Substitutions in an antibody Fv against a DUF1653 protein

A tyrosine in a loop, just ahead of two prolines, marked the site on the target, a DUF1653 domain-containing protein from Burkholderiales. The structures and every change in binding were predicted, with nothing measured.

Target: MMASRSPEDAMQPTPARRYRHYKGGEYEWLCEATYEPDPTVRMTVYRAAANGTVWVRPSAMFHEMVEVDGRQVPRFAPID

Starting Fv: VH: QVQLTESGPGLVAPSQSLSITCTVSGFSLEYFGVHWVRQPPGKGLEWLVVIQFYGKRAYNSALKSRLSISKDNSKSQVFLKMNSLQTDDTAMYYCARSGIIQYWGQGTTLTVSS VL: DIELTQSPATLSVTPGDSVSLSCRASQSIENFLHWYQQKSHESPRLLIKYANQLASGIPSRFSGSGSGTDFTLSINSVETEDFGMYFCQQHRDLRLTFGGGTKLEIK

A model of the two together, with the target as the first chain:
Amino acid sequence: MMASRSPEDAMQPTPARRYRHYKGGEYEWLCEATYEPDPTVRMTVYRAAANGTVWVRPSAMFHEMVEVDGRQVPRFAPID
Amino acid sequence: QVQLTESGPGLVAPSQSLSITCTVSGFSLEYFGVHWVRQPPGKGLEWLVVIQFYGKRAYNSALKSRLSISKDNSKSQVFLKMNSLQTDDTAMYYCARSGIIQYWGQGTTLTVSS
Amino acid sequence: DIELTQSPATLSVTPGDSVSLSCRASQSIENFLHWYQQKSHESPRLLIKYANQLASGIPSRFSGSGSGTDFTLSINSVETEDFGMYFCQQHRDLRLTFGGGTKLEIK
Repeated sequence: MMASRSPEDAMQPTPARRYRHYKGGEYEWLCEATYEPDPTVRMTVYRAAANGTVWVRPSAMFHEMVEVDGRQVPRFAPID
Repeated sequence: QVQLTESGPGLVAPSQSLSITCTVSGFSLEYFGVHWVRQPPGKGLEWLVVIQFYGKRAYNSALKSRLSISKDNSKSQVFLKMNSLQTDDTAMYYCARSGIIQYWGQGTTLTVSS
Repeated sequence: DIELTQSPATLSVTPGDSVSLSCRASQSIENFLHWYQQKSHESPRLLIKYANQLASGIPSRFSGSGSGTDFTLSINSVETEDFGMYFCQQHRDLRLTFGGGTKLEIK
């Protein structure tokens, strides 16, 4: 039985294909995966534009807000 | 084999703080988080807090101001602290591995009594 | 926060009876509902995951059904070792909640 998505997932914006990290750098969103050790965790897979390195982190961290100089900004901001 | 073991003070006076340690083996805190759940005598289960493997925390909304959680991955330990204890904080305190929760510690009893 | 309401609070039955326990969520939790059994002086034991999947080592007399807000745990032909507390638990949110429990006791 495949798990279905929550109503809160239906409220989330459609993922952009490109993002800018708050410390600089541009990334391409590739896919979302299930974290095999803990399948309640979703992972975002993304590629660095600068060197092609493919990274992964929890989707919650990818989409979270971070504090920079006293204000809240996205860790990864969509740019397309 | 996955094991979790709680270690706490047993008896604490009102207004004091609780500190409980969950020591884990058979899995790594680099890959799994830990939940804390309590059960007052003769009552149901009350979820308290989680620390995820990547450090994100979430708290029971009613208890958030009194709870903190931290971990030391190299020691395989998770630490729960609860401030301003009252008699109705008397309960069995469990830690459990994250994910679909199936591995629980045996629990440690906290009694808050003057 | 998502509330889970279990009913009835107590079920008194004779071994061999079949029973159903209800868990109702205050908002849709899809299939992110798990069922636990707890016997006296023991930690909870996972019975059913994702509403209807039997956990490893659990007898087939246990089954789960439902989705969204209404969920049922069924025990076909209750055995003496089945008496105890039963809790539902949602994992739709990072902040978990448990139902208040149903006590299954011998009549």

Binder residues carry H: or L: for the heavy or light chain, numbered sequentially along each, and target residues have no prefix. Each candidate was built on, and compared with, the baseline, the best design up to then.

At the start, the heavy chain met the Tyr35 loop and the neighbouring Pro58 and Met61. The light chain reached Thr40 and the target's N-terminal segment.

H:Glu30→Thr, H:Tyr31→Lys and L:Arg92→Tyr seemed not to matter for predicted binding. H:30 remained without steady contact, and H:31 kept its hydrogen bond to Tyr35, which used the binder's backbone. The pose shifted and L:92 lost Ser6 and its salt bridge to Glu8, suggesting that these were dispensable. The baseline stayed.

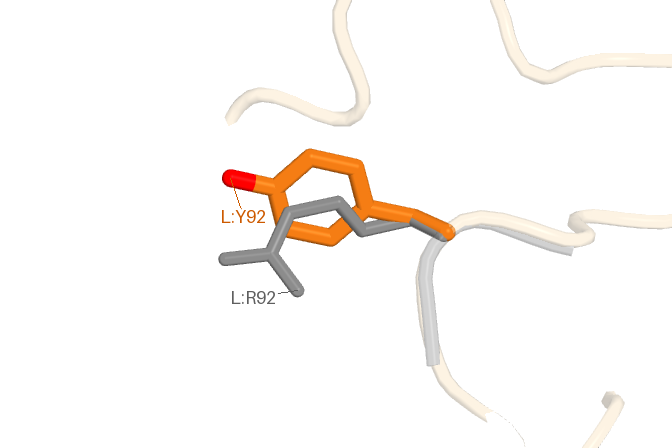
L:Arg92→Tyr with the old binder laid onto the new pose, the old side chain gray and the new orange; target residues, blue in close-ups, are too distant to be drawn. Throughout, dashed lines are the polar contacts of just the one model drawn; some don't hold up in repeat predictions, and the text doesn't count them.

H:Phe32→Tyr, H:Tyr54→Phe and H:Ala58→Tyr gave a likely better binder than the baseline. H:32 still lay against Pro37, while H:Tyr58 reached Ser6. In a shifted pose, H:Phe54 added Val41 and Ala60 to its contacts with Pro58 and Met61. A ring without a hydroxyl plausibly suited that nonpolar patch, though its share of the gain was not isolated. All three were carried forward.

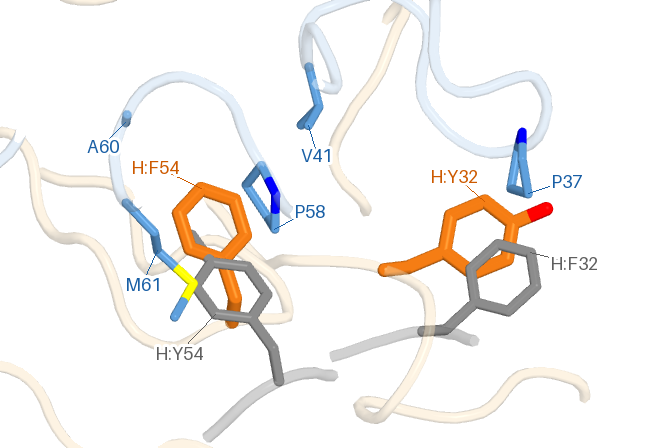
H:Tyr54→Phe and H:Phe32→Tyr with Pro37, Val41, Pro58, Ala60 and Met61.

With H:Gln52→Leu, H:Phe53→Leu and H:Tyr58→Phe, predicted binding came out far weaker. Previously H:Gln52 had grazed Thr40 and Val41, H:Phe53 had rested on Tyr35 and Val41, and H:Tyr58 on Ser6. The candidate could not be placed reliably, so there were no new contacts to explain the drop. It was discarded.

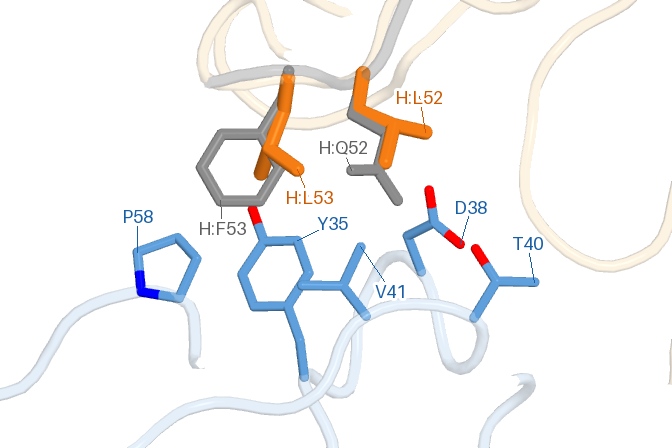
H:Phe53→Leu and H:Gln52→Leu laid onto the earlier pose, with Tyr35, Thr40, Val41 and Pro58.

The candidate with H:Tyr31→Ile, H:Ile100→His and L:Leu94→Ala was predicted to be affinity-enhancing. H:Ile31 kept the bond to Tyr35 and added nonpolar contact with Pro37, and H:Gln52 settled against Val41. H:100 had no steady contact either way. L:94 lost its backbone bond to Arg5 and now only brushed Ser6 and Thr40. With further contacts lost elsewhere, the gain was only partly explained. This became the baseline.

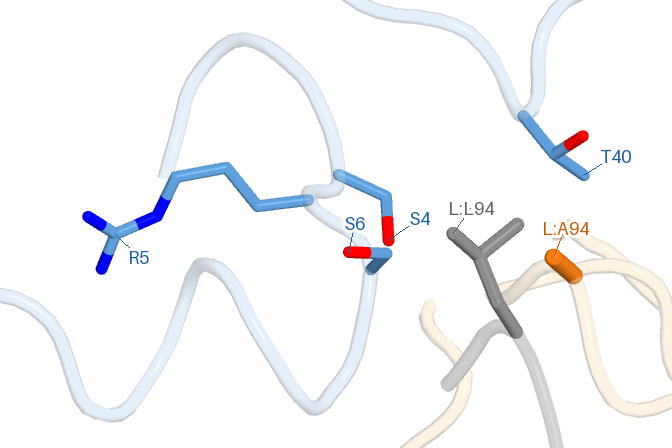
L:Leu94→Ala with Ser4, Arg5, Ser6 and Thr40.

Introducing L:His91→Phe, L:Arg92→Tyr and L:Asp93→Asn brought a computed improvement in binding. The pose shifted, L:Phe91 covered Pro39 as well as Thr40, and L:Asn93 kept the contact with Pro7. L:Tyr92 lay against Arg5, which the arginine had only skimmed, and L:Phe32 joined it. Aromatic rings may suit Arg5 better than another positive charge, although the same tyrosine had earlier come with no gain. All three were kept.

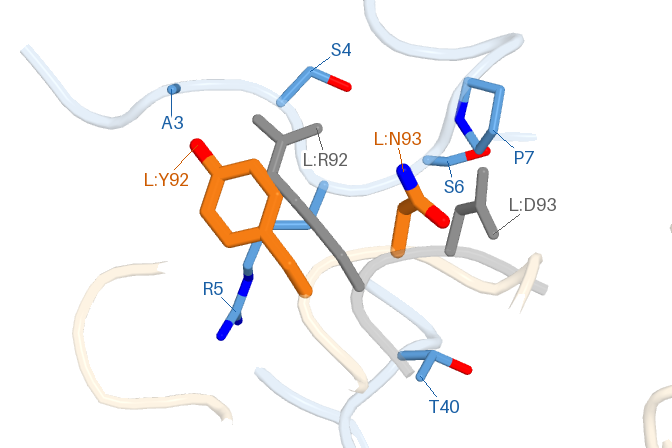
L:Asp93→Asn and L:Arg92→Tyr with Arg5, Ser6, Pro7 and Thr40.

H:Phe53→Tyr, H:Lys56→Ile and H:Gly99→Lys were likely very detrimental to binding relative to this baseline. H:Lys99 kept the backbone bond to Pro37 and gained a salt bridge with Glu36, while H:56 stayed marginal. However, H:53 lost Pro58 and H:Phe54 lost Ala60, so a loosened hold on the nonpolar patch may have outweighed the charge pair. None was retained.

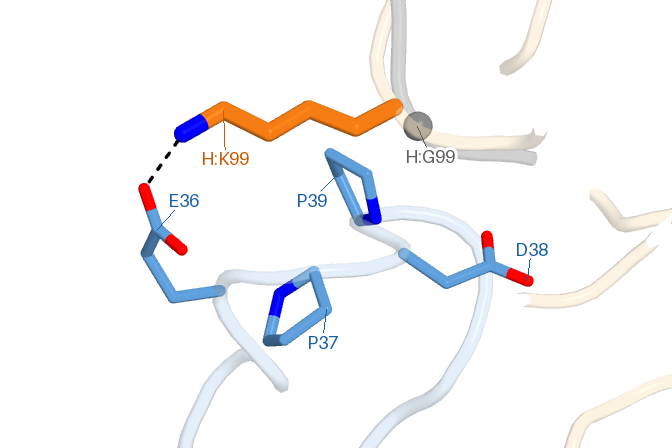
H:Gly99→Lys with Glu36, Pro37, Asp38 and Pro39.

H:Phe53→Leu, L:Asn93→Leu and L:Arg95→Tyr seemed to hurt predicted binding badly. H:Leu53 kept Tyr35 but traded Pro58 for Val41, which H:Phe54 lost. Contact with Pro7 passed from L:93 to L:Tyr95. Leucine perhaps lacked the breadth to span Tyr35 and Pro58. The baseline stood.

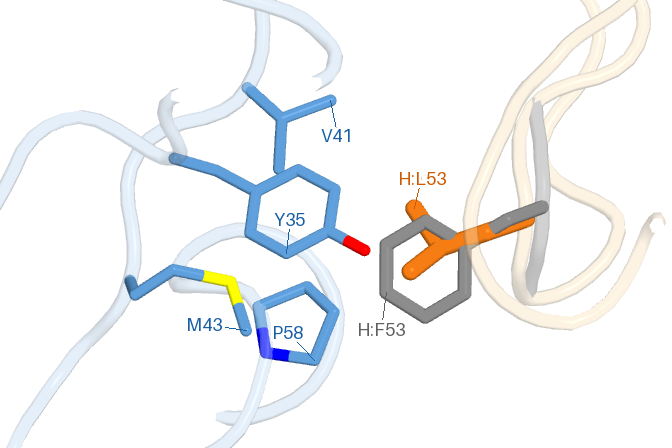
H:Phe53→Leu with Tyr35, Val41, Met43 and Pro58.

H:Ile31→Phe, H:Gln52→Phe and L:Arg95→Lys made a likely much poorer binder. H:31 lost Pro37, H:Phe52 merely kept Val41, and L:95 lost its faint touch on Pro7. Nearby, H:Phe53 came off Pro58, H:Ser98 off Asp38 and L:Phe91 off Pro39, as though the added rings had disturbed the fit around the loop. The candidate was dropped.

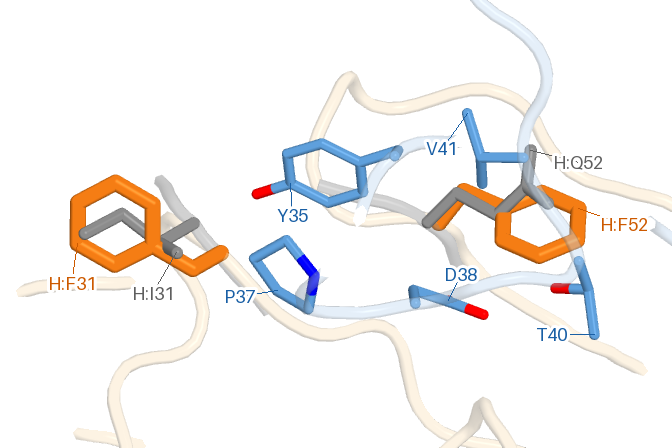
H:Gln52→Phe and H:Ile31→Phe with Tyr35, Pro37, Thr40 and Val41.

With H:Gln52→Glu, H:Gly99→Arg and L:Asn93→Ile, modelled binding fell far below the baseline. H:Glu52 gained a hydrogen bond to Thr40 but put negative charge near Asp38, a probable repulsion. H:Arg99 paired with Glu36, and L:Ile93 added Arg5 to Pro7. As with lysine at H:99, H:53 lost Pro58 and H:54 lost Ala60. Nothing was kept.

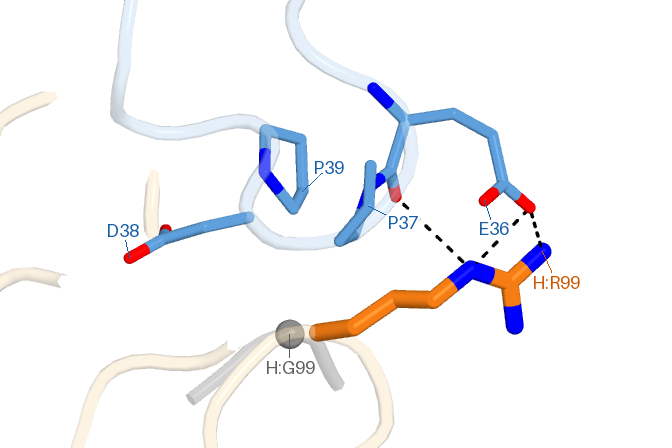
H:Gly99→Arg with Glu36, Pro37, Asp38 and Pro39.

The candidate with L:Tyr92→Trp, L:Ala94→Trp and L:Leu96→Tyr was predicted to be affinity-lowering. The larger rings added little: L:92 stayed on Arg5, and the other two still only grazed the target. H:Gln52 exchanged Val41 for a hydrogen bond to Asp38, which H:Ser98 left. The extra bulk may have unsettled the heavy chain's fit, and the baseline remained.

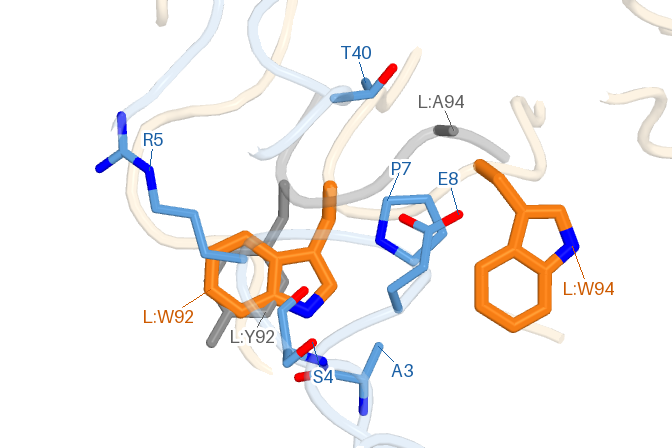
L:Tyr92→Trp and L:Ala94→Trp with Arg5, Pro7, Glu8 and Thr40.

Introducing H:Phe54→Asp, H:Ser98→Tyr and L:Phe32→Lys brought a steep computed decline in binding. H:Asp54 all but left the nonpolar patch, a poor setting for a carboxylate. In the shifted pose, H:98 moved from Asp38 to Pro39 and Thr40. Both L:Lys32 and L:Tyr92 lost Arg5, which the lysine possibly repelled. These were set aside.

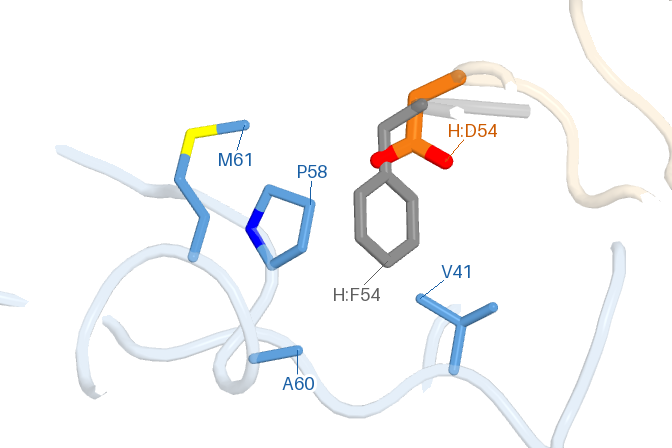
H:Phe54→Asp with Val41, Pro58, Ala60 and Met61.

H:Ser98→Phe, L:Asn93→Ala and L:Arg95→Glu were likely highly detrimental to binding. H:Phe98 only skirted the loop where serine had sat against Asp38, and both light-chain positions lost Pro7. The pose had now shifted with either ring at H:98, hinting at limited room there. The baseline was unchanged.

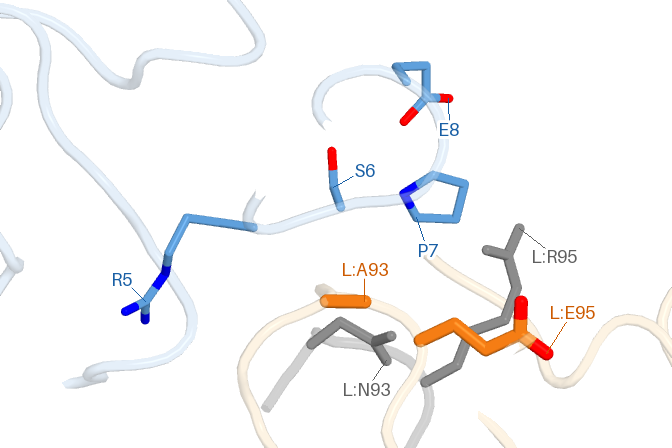
L:Asn93→Ala and L:Arg95→Glu with Arg5, Ser6, Pro7 and Glu8.

H:Phe53→Leu, L:Phe32→Asp and L:Tyr92→Phe seemed to hurt predicted binding severely. L:Phe92 stayed on Arg5, which gained salt bridges with L:Asp32, in place of the ring contact, and with L:Glu30. Yet H:Leu53 again swapped Pro58 for Val41, and H:Phe54 again lost Val41. The charge pairs apparently did not compensate, and the candidate was dropped.

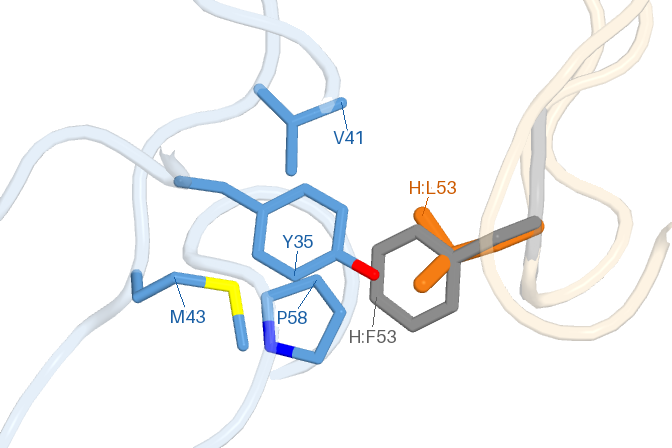
H:Phe53→Leu with Tyr35, Val41, Met43 and Pro58.

H:Phe54→Met, H:Gly99→Arg and L:Tyr92→Phe yielded a likely far poorer binder. H:Met54 held the patch except for Ala60, H:Arg99 again bridged to Glu36, and L:Phe92 added a backbone hydrogen bond to Arg5. The contacts explained little of so large a drop, though flexible methionine may fit less snugly than a ring. None was carried forward.

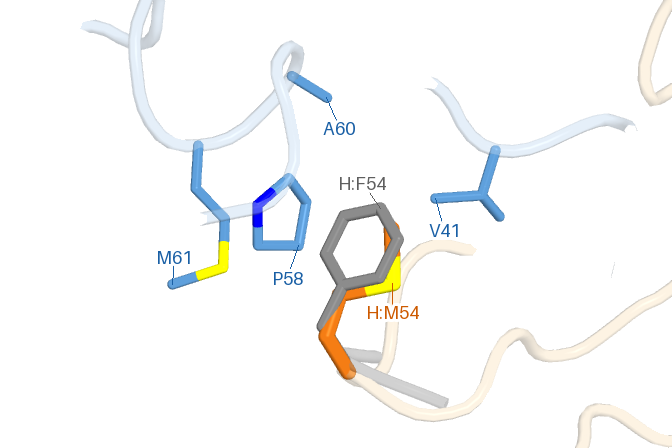
H:Phe54→Met with Val41, Pro58, Ala60 and Met61.

With H:Ile31→Asp, H:Phe53→Tyr and H:Tyr58→His, predicted binding came out much weaker. H:His58 added a hydrogen bond to Glu8, on which the tyrosine had rested. However, H:Asp31 lost Tyr35 and Pro37, and H:Tyr53 again missed Pro58. H:32, H:52 and H:54 lost Pro37, Val41 and Ala60 respectively, suggesting that added polarity suited this surface poorly. The baseline held.

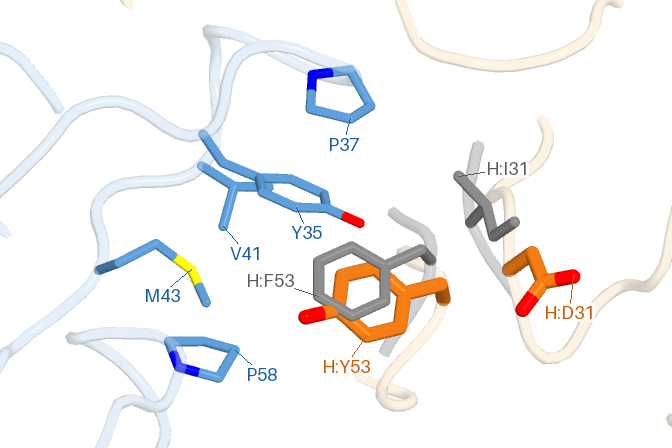
H:Phe53→Tyr and H:Ile31→Asp with Tyr35, Pro37, Val41 and Pro58.

The best design was therefore the one reached with L:His91→Phe, L:Arg92→Tyr and L:Asp93→Asn, on top of the two earlier accepted sets. It was predicted to bind far better than the start, with moderate confidence in its interface.

Final Fv: VH: QVQLTESGPGLVAPSQSLSITCTVSGFSLEIYGVHWVRQPPGKGLEWLVVIQFFGKRYYNSALKSRLSISKDNSKSQVFLKMNSLQTDDTAMYYCARSGHIQYWGQGTTLTVSS VL: DIELTQSPATLSVTPGDSVSLSCRASQSIENFLHWYQQKSHESPRLLIKYANQLASGIPSRFSGSGSGTDFTLSINSVETEDFGMYFCQQFYNARLTFGGGTKLEIK

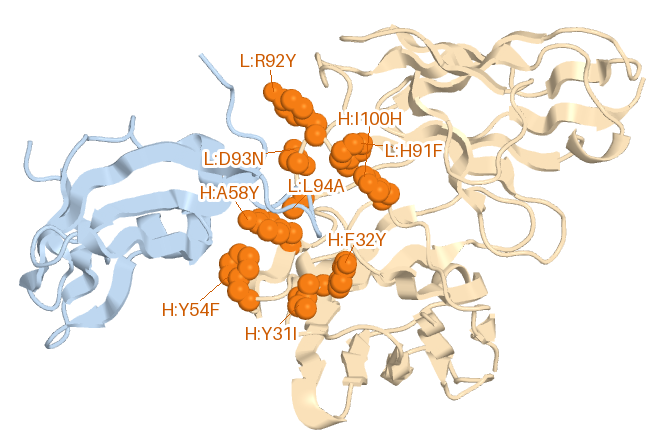
The final complex, with the target pale blue, the binder pale orange and side chains that differ from the start as orange spheres.

Because substitutions came in groups, the preferences at single positions were inferences. The predictions favored phenylalanine at H:53, spanning Tyr35 and Pro58, and at H:54, covering Val41, Pro58, Ala60 and Met61. Along the loop they favored H:Ile31 and H:Tyr32 on Pro37, neutral H:Gln52 on Val41, small H:Ser98 and H:Gly99 beside Asp38 and Pro37, and L:Phe91 on Pro39 and Thr40. The N-terminal segment was best met by L:Phe32 and L:Tyr92 on Arg5, L:Asn93 on Pro7 and H:Tyr58 on Glu8.

They disfavored leucine or tyrosine at H:53, acids at H:31, H:52 or H:54, large side chains at H:98 or H:99, charge at L:32, and extra bulk across L:92, L:94 and L:96. New salt bridges to Glu36 or Arg5 appeared only in much poorer candidates. Overall, the predictions favored close, uncharged packing on the target's prolines and their neighbours.